The target is a phage integrase N-terminal SAM-like domain-containing protein from Bacillaceae.

Target sequence: MKDTCYYREAWKRYQQDKKIEGYSSLTLKTYCFQYNLLLRFFGDIDMNEFNTDRLKEYLIRSGDHLKPSSLGHRIRCVKSLFRWSHEEGYTLKNPAAKLKEPKLGKRIPKFLSELEIEH

Starting nanobody (VHH), numbered sequentially along the chain: QVQLVESGGGLVQAGGSLRLSCAASERISSFVAMGWFRQAPGKEREFVAAIRFIVDRTDYADSVKGRFTISRDNNKNTISLQMNSLKPEDTAVYYCAAADNAFLKEYIEAADHWGQGTQVTVSS

Predicted structure:
Amino acid sequence: MKDTCYYREAWKRYQQDKKIEGYSSLTLKTYCFQYNLLLRFFGDIDMNEFNTDRLKEYLIRSGDHLKPSSLGHRIRCVKSLFRWSHEEGYTLKNPAAKLKEPKLGKRIPKFLSELEIEH
Amino acid sequence: QVQLVESGGGLVQAGGSLRLSCAASERISSFVAMGWFRQAPGKEREFVAAIRFIVDRTDYADSVKGRFTISRDNNKNTISLQMNSLKPEDTAVYYCAAADNAFLKEYIEAADHWGQGTQVTVSS
Repeated sequence: MKDTCYYREAWKRYQQDKKIEGYSSLTLKTYCFQYNLLLRFFGDIDMNEFNTDRLKEYLIRSGDHLKPSSLGHRIRCVKSLFRWSHEEGYTLKNPAAKLKEPKLGKRIPKFLSELEIEH
Repeated sequence: QVQLVESGGGLVQAGGSLRLSCAASERISSFVAMGWFRQAPGKEREFVAAIRFIVDRTDYADSVKGRFTISRDNNKNTISLQMNSLKPEDTAVYYCAAADNAFLKEYIEAADHWGQGTQVTVSS
């Protein structure tokens, strides 16, 4: 049985693993913003208390004003965290597995989105 | 511009009950959390109870657990605090708070908006 893991601790472990995998400091900074925002909405809860409906509500409320590319980035960060959490055994399910990114146009430059802190 | 208005305070005998309400000028679901704090004369304002809307969770100070129940009514755009088995040490001004974050239990500074307060007095 896996130990109980709260969101802050899961984020610390996730961030350490991604640093070892070679994620750039800039990428980790943009990920850090996304995970702090999720913390702001949920608080430091048990990872198993996240479910798909709660994540959808969060994405609607936090992303109401975002361009599709920025909302897509937020969704990818959420999916990456919860996929990792499920693969590591901290959660019984992956509550983000069925989340879908918005359809994107061809003119969204990747590097500008990552540099602009959620443009 | 957010306005929070408390009501329902008053004088009650020890062992009695009282129900506080807090009406918001915006839909309460637009906040991340709302809650109640209290301040007795000569003491610091302290956390009493909170509800976090996305996770639908309630939190209570240890001193009120089992006696107080926080609830919401989306139709009336209010939160309420049902206070049972009241004690003289529950005497305080009770304040409604709302926040765009989930940290009311952890930090009084997390409150973004405050009401004016309503007096609760519990006599022996």

Every structure and every effect on binding described here is computed, not measured in an experiment.

## Trial 1: F103L

Q: Does F103L, in CDR3, improve the fit with the target?

A: Yes, predicted binding improves. The binder's Phe103 rests against target helix residues Leu39 and Arg40, while Leu103 keeps only Arg40. Elsewhere, binder Val55 gains contact with target Ile45, and binder Glu106 forms a salt bridge with target Arg8. Backbone hydrogen bonds are lost from binder Ser29 and Phe31 to target Arg61, and from binder Asp100 to target Arg40. The smaller hydrophobic side chain may let the nanobody settle differently. F103L is carried forward.

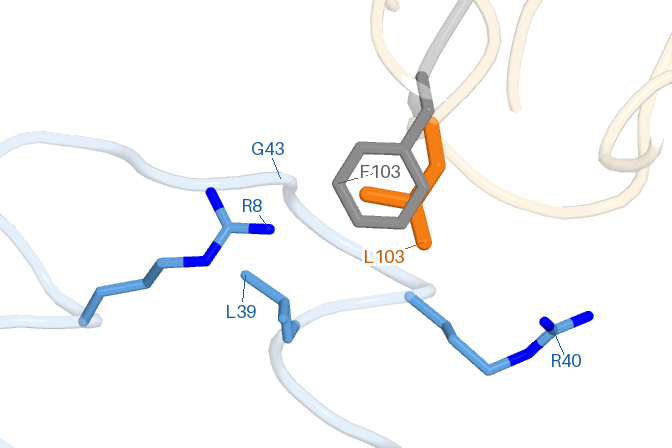
F103L with target Arg8, Leu39, Arg40 and Gly43, showing the old side chain in gray, the new in orange and the target's residues in blue. Only one of the repeated predictions is pictured each time, with dashes for its possible hydrogen bonds; only those that persist from model to model count as bonds in the text.

## Trial 2: S29L/R57K

Q: Would S29L/R57K hurt the binder's grip on the target?

A: No, it is expected to improve it. In CDR1, Leu29 only grazes target Arg61, as serine does. In CDR2, Lys57 preserves the salt bridge to target Glu49, adds packing against target Ile45, and avoids arginine's close approach to the target's positively charged Arg54. Less repulsion is a plausible reason, though neither mutation is tested alone. Both are kept.

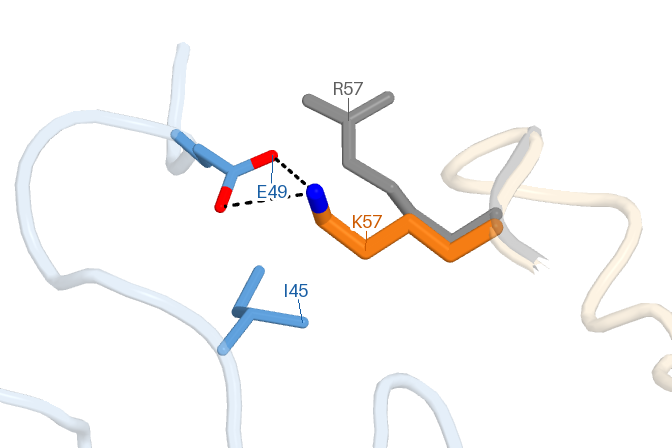
R57K with target Ile45 and Glu49.

## Trial 3: N101D/A102G

Q: Is N101D/A102G, in CDR3, a neutral change for binding?

A: No, it is predicted to be very detrimental. In the best design so far, Asn101 lies against target Arg40, while Ala102 makes a backbone-to-backbone hydrogen bond with that arginine and touches target Phe42. The variant cannot be placed reliably on the target. Glycine removes a methyl group and may loosen the loop, but the new charge at 101 could also be responsible. The pair is dropped.

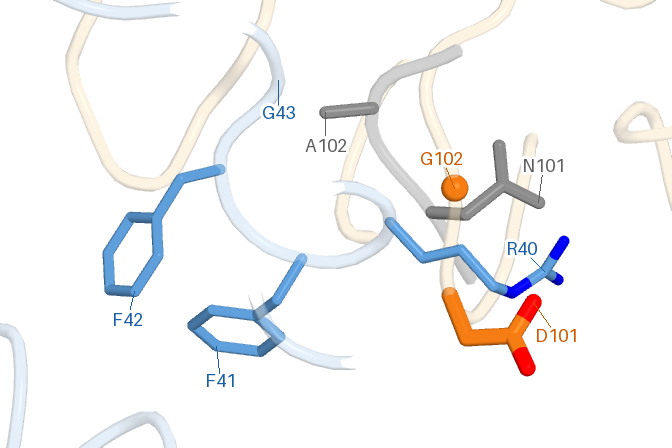
N101D/A102G laid onto the earlier design's pose, with target Arg40, Phe41, Phe42 and Gly43.

## Trial 4: I54W

Q: Is I54W, in CDR2, an improvement over the best design so far?

A: No, it is a large step backward in predicted binding. The binder's Ile54 nestles against target Phe41, Phe42 and Glu57. Trp54 keeps Phe41 and Glu57 and reaches target Arg61, but loses Phe42. Its broad ring is probably too bulky to sit against both phenylalanines. Ile54 stays.

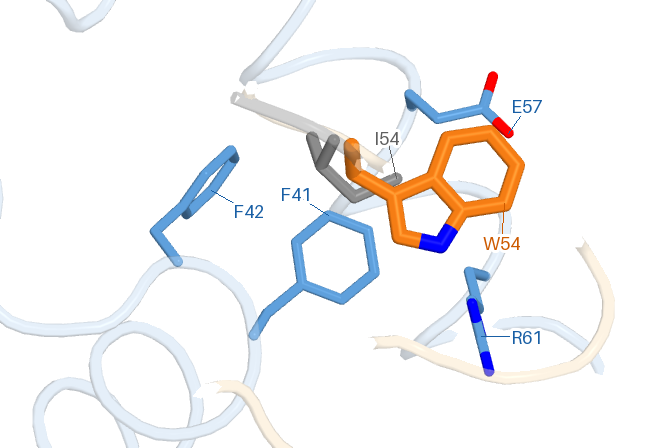
I54W with target Phe41, Phe42, Glu57 and Arg61.

## Trial 5: L103Y/A111V

Q: Does L103Y/A111V, in CDR3, make the surfaces more complementary?

A: No, modelled binding worsens sharply. Beforehand, binder Leu103 leans on target Arg40, and binder Ala111 has no lasting contact. Afterward, no dependable complex emerges. Tyrosine restores an aromatic ring where leucine does better than phenylalanine, but valine could also disturb the loop indirectly. Neither is kept.

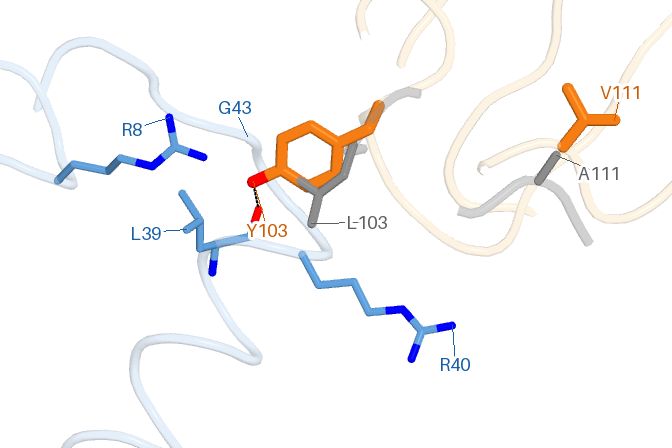
L103Y/A111V with target Arg8, Leu39, Arg40 and Gly43.

## Trial 6: K57N/N101Q

Q: Would K57N/N101Q loosen the binder's hold?

A: Yes, it is predicted to weaken binding greatly. The binder's Lys57 touches target Ile45 and pairs with target Glu49, and its Asn101 meets target Arg40. The variant's placement is too uncertain to read contacts from. Asparagine at 57 is short and cannot form a salt bridge, which may explain the loss, although the longer amide at 101 may contribute. Both are discarded.

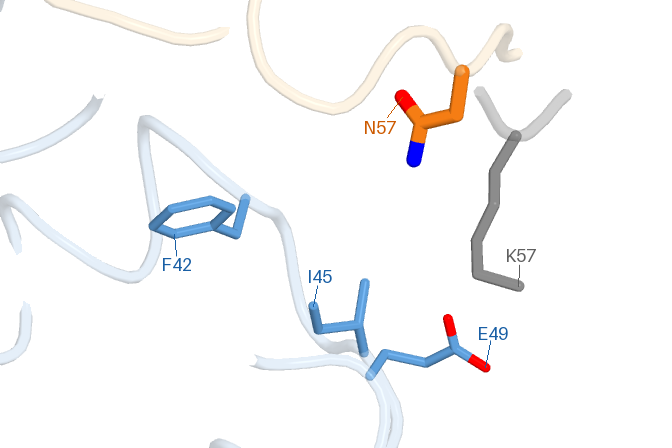
K57N with target Phe42, Ile45 and Glu49.

## Trial 7: R52V

Q: Is R52V, in CDR2, neutral as far as binding goes?

A: No, its computed effect is severely harmful. The binder's Arg52 donates a hydrogen bond to the backbone of target Phe42, and with valine there is no convincing bound arrangement. Valine has neither the reach nor a side-chain donor, so this single mutation suggests that arginine helps anchor the loop. Arg52 remains.

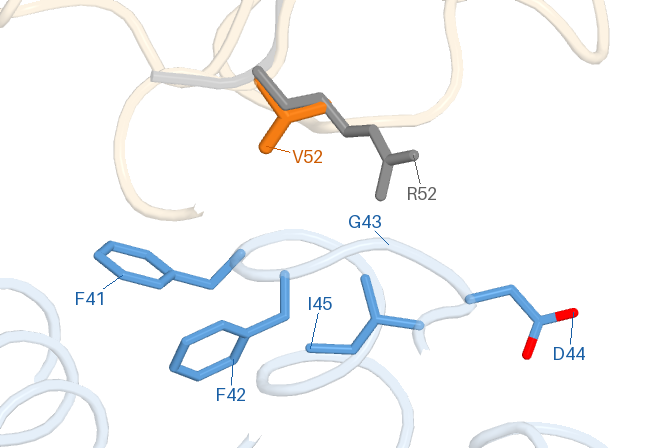
R52V with target Phe41, Phe42, Gly43, Asp44 and Ile45.

## Trial 8: A102M

Q: Is A102M, in CDR3, an advance on the best design so far?

A: No, predicted binding falls far behind. The binder's Met102 touches target Arg40 but loses alanine's backbone hydrogen bond to it, along with the contact to target Phe42. Binder Leu103 also comes away from Arg40. The longer side chain seems to prevent the close approach that a bond between backbones needs. Ala102 is retained.

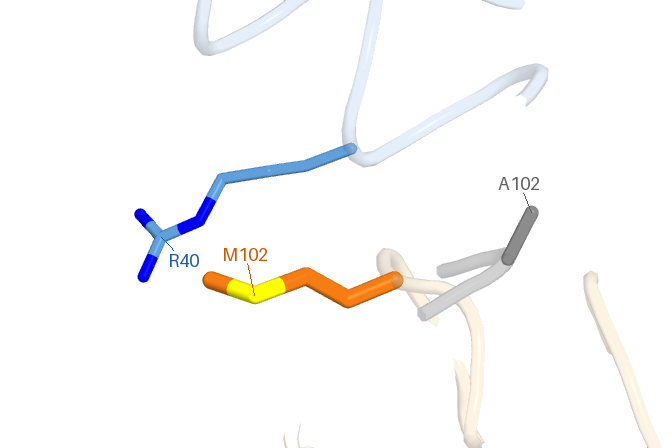
A102M with target Arg40, the old binder laid onto the new pose.

## Trial 9: I54V/A102E

Q: Does I54V/A102E improve complementarity at the interface?

A: No, binding is expected to be much worse. Binder Ile54 and Ala102 both touch target Phe42, from CDR2 and CDR3 respectively, and the variant has no trustworthy position on the target. Valine trims the hydrophobic surface, while glutamate brings bulk and charge near an aromatic ring. Either could do harm, and neither is carried forward.

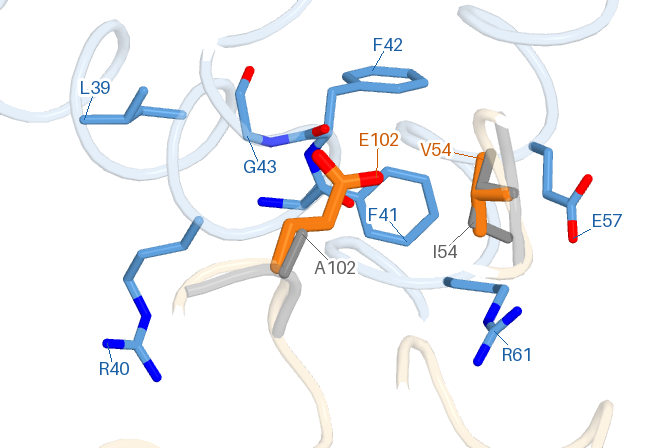
I54V/A102E laid onto the earlier design's pose, with target residues including Arg40, Phe41, Phe42 and Glu57.

## Trial 10: F31Y/L103D

Q: Would F31Y/L103D hurt the binder's grip?

A: Yes, the modelled grip is far weaker. In CDR1, Phe31 only brushes target Arg61, whereas Tyr31 and nearby Leu29 both gain backbone hydrogen bonds to it. In CDR3, Asp103 gives up leucine's packing against target Arg40 and scarcely reaches target Arg8. The lost packing may outweigh the new bonds, and the added negative charge earns no salt bridge. The pair is set aside.

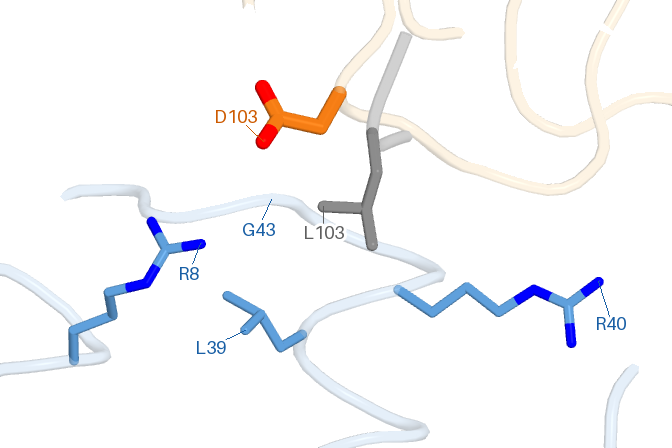
L103D with target Arg8, Leu39, Arg40 and Gly43.

## Trial 11: L29K/V32Q

Q: Is L29K/V32Q, in CDR1, a neutral change?

A: No, it is strongly detrimental to predicted binding. The binder's Lys29 loses leucine's faint contact with target Arg61, while its Gln32 still meets target Phe41, as valine does. These small contact changes do not explain so large a loss. A positive charge near Arg61, or a polar amide against Phe41, may be unfavorable. Neither is adopted.

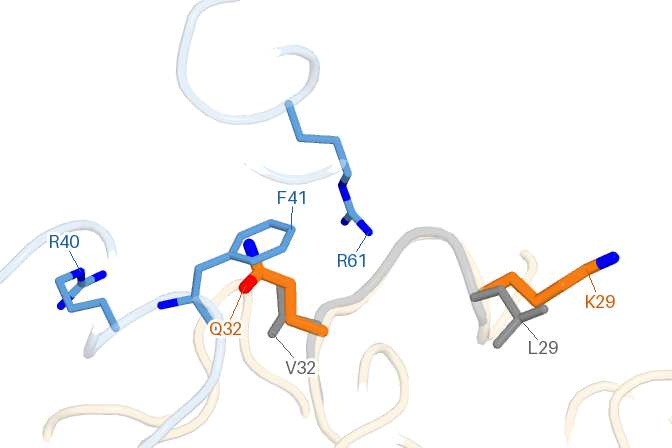
L29K/V32Q with target Arg40, Phe41 and Arg61.

## Trial 12: S30Y/N101L

Q: Is S30Y/N101L an improvement over the best design so far?

A: No, it is a major setback for computed binding. Ser30 in CDR1 has a backbone hydrogen bond with target Arg61, and Asn101 in CDR3 rests on target Arg40. The variant yields no reliable complex. Tyrosine could crowd the first loop, or losing the amide could reshape the other. The best design so far is unchanged.

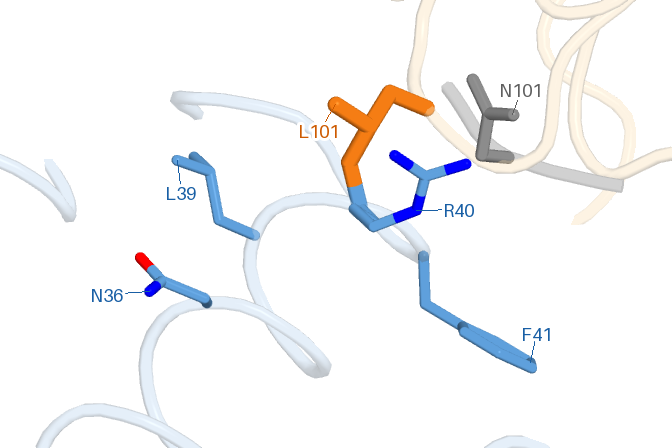
N101L with target Asn36, Leu39, Arg40 and Phe41.

## Trial 13: D100Q

Q: Does D100Q, in CDR3, give a better match to the target?

A: Yes, binding is predicted to improve. In the best design so far, Asp100 has no persistent target contact, whereas Gln100 forms a hydrogen bond with target Arg61. Aspartate might look like the natural partner for arginine, but glutamine is one carbon longer, and that reach may matter more here than charge. D100Q joins the design.

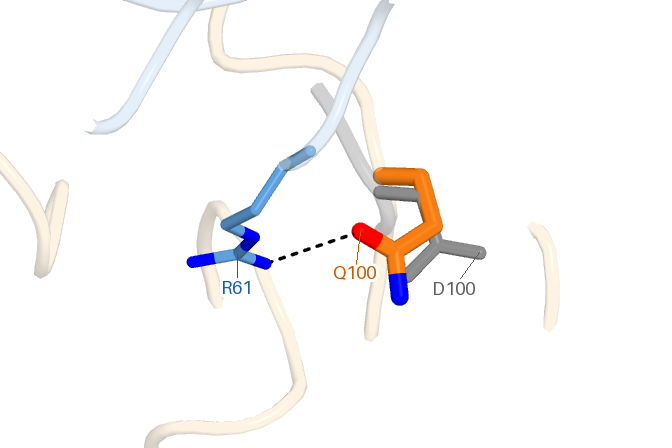
D100Q with target Arg61.

## Trial 14: S30D/Q100Y

Q: Would S30D/Q100Y weaken the hold on the target?

A: Yes, weaker binding is expected. In CDR1, Asp30 keeps serine's backbone hydrogen bond to target Arg61 without adding a salt bridge. In CDR3, Tyr100 loses glutamine's hydrogen bond to Arg61 and finds no stable contact instead. That loss is a plausible cause, though an effect of Asp30 cannot be excluded. Ser30 and Gln100 stay.

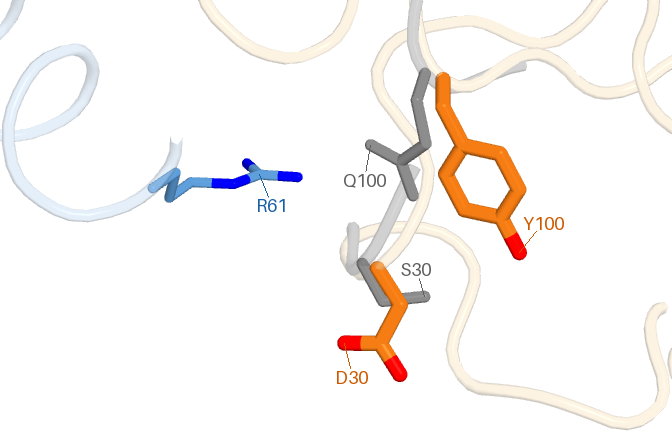
S30D/Q100Y with target Arg61.

## Trial 15: V32Q/L103W

Q: Is V32Q/L103W neutral for binding?

A: No, it is predicted to be highly damaging. In the best design so far, Val32 touches target Phe41, and Leu103 now lies against both Leu39 and Arg40 of the target. The variant cannot be positioned with confidence. Both designs containing Gln32 fare badly, as does every alternative to Leu103, so polarity at 32, bulk at 103 or both may be at fault. Neither is kept.

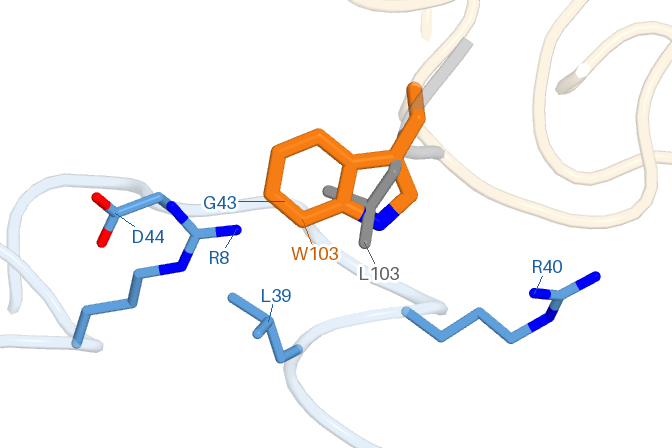
L103W with target Arg8, Leu39, Arg40, Gly43 and Asp44.

## What the target wants

The best design overall carries S29L/R57K/D100Q/F103L. Its predicted binding is far better than the starting nanobody's, and its interface is modelled with confidence.

Final sequence: QVQLVESGGGLVQAGGSLRLSCAASERILSFVAMGWFRQAPGKEREFVAAIRFIVDKTDYADSVKGRFTISRDNNKNTISLQMNSLKPEDTAVYYCAAAQNALLKEYIEAADHWGQGTQVTVSS

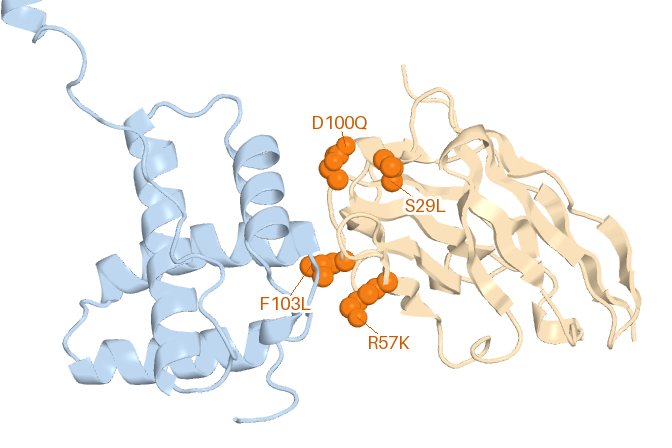
The whole final complex, with the target pale blue, the binder pale orange and the side chains that differ from the start as orange spheres.

The predictions favor compact hydrophobic side chains around the target's Phe41 and Phe42. Binder Val32 covers the first, Val55 and Ala102 the second, and Ile54 both, with Val55 also reaching target Ile45 and Arg54. Beside target Arg40, they favor a small alanine at binder position 102, which appears to let the backbones bond, and leucine over phenylalanine at 103. Binder Asn101 is worth keeping too, although its replacements are only tested alongside other mutations.

Around this patch, the predictions favor polar side chains long enough to reach a specific partner. Binder Arg52 bonds to the backbone of target Phe42, while binder Lys57 and Glu106 form salt bridges with target Glu49 and Arg8, respectively. Binder Gln100 bonds to target Arg61, which also has a backbone hydrogen bond from binder Ser30.

The clearest things to avoid, each predicted from a single mutation, are extra bulk at binder positions 54 and 102 and a short nonpolar residue in place of Arg52. Paired mutations also argue, less firmly, against a polar residue at 32, losing the positive charge at 57, and a large ring or an acid at 103.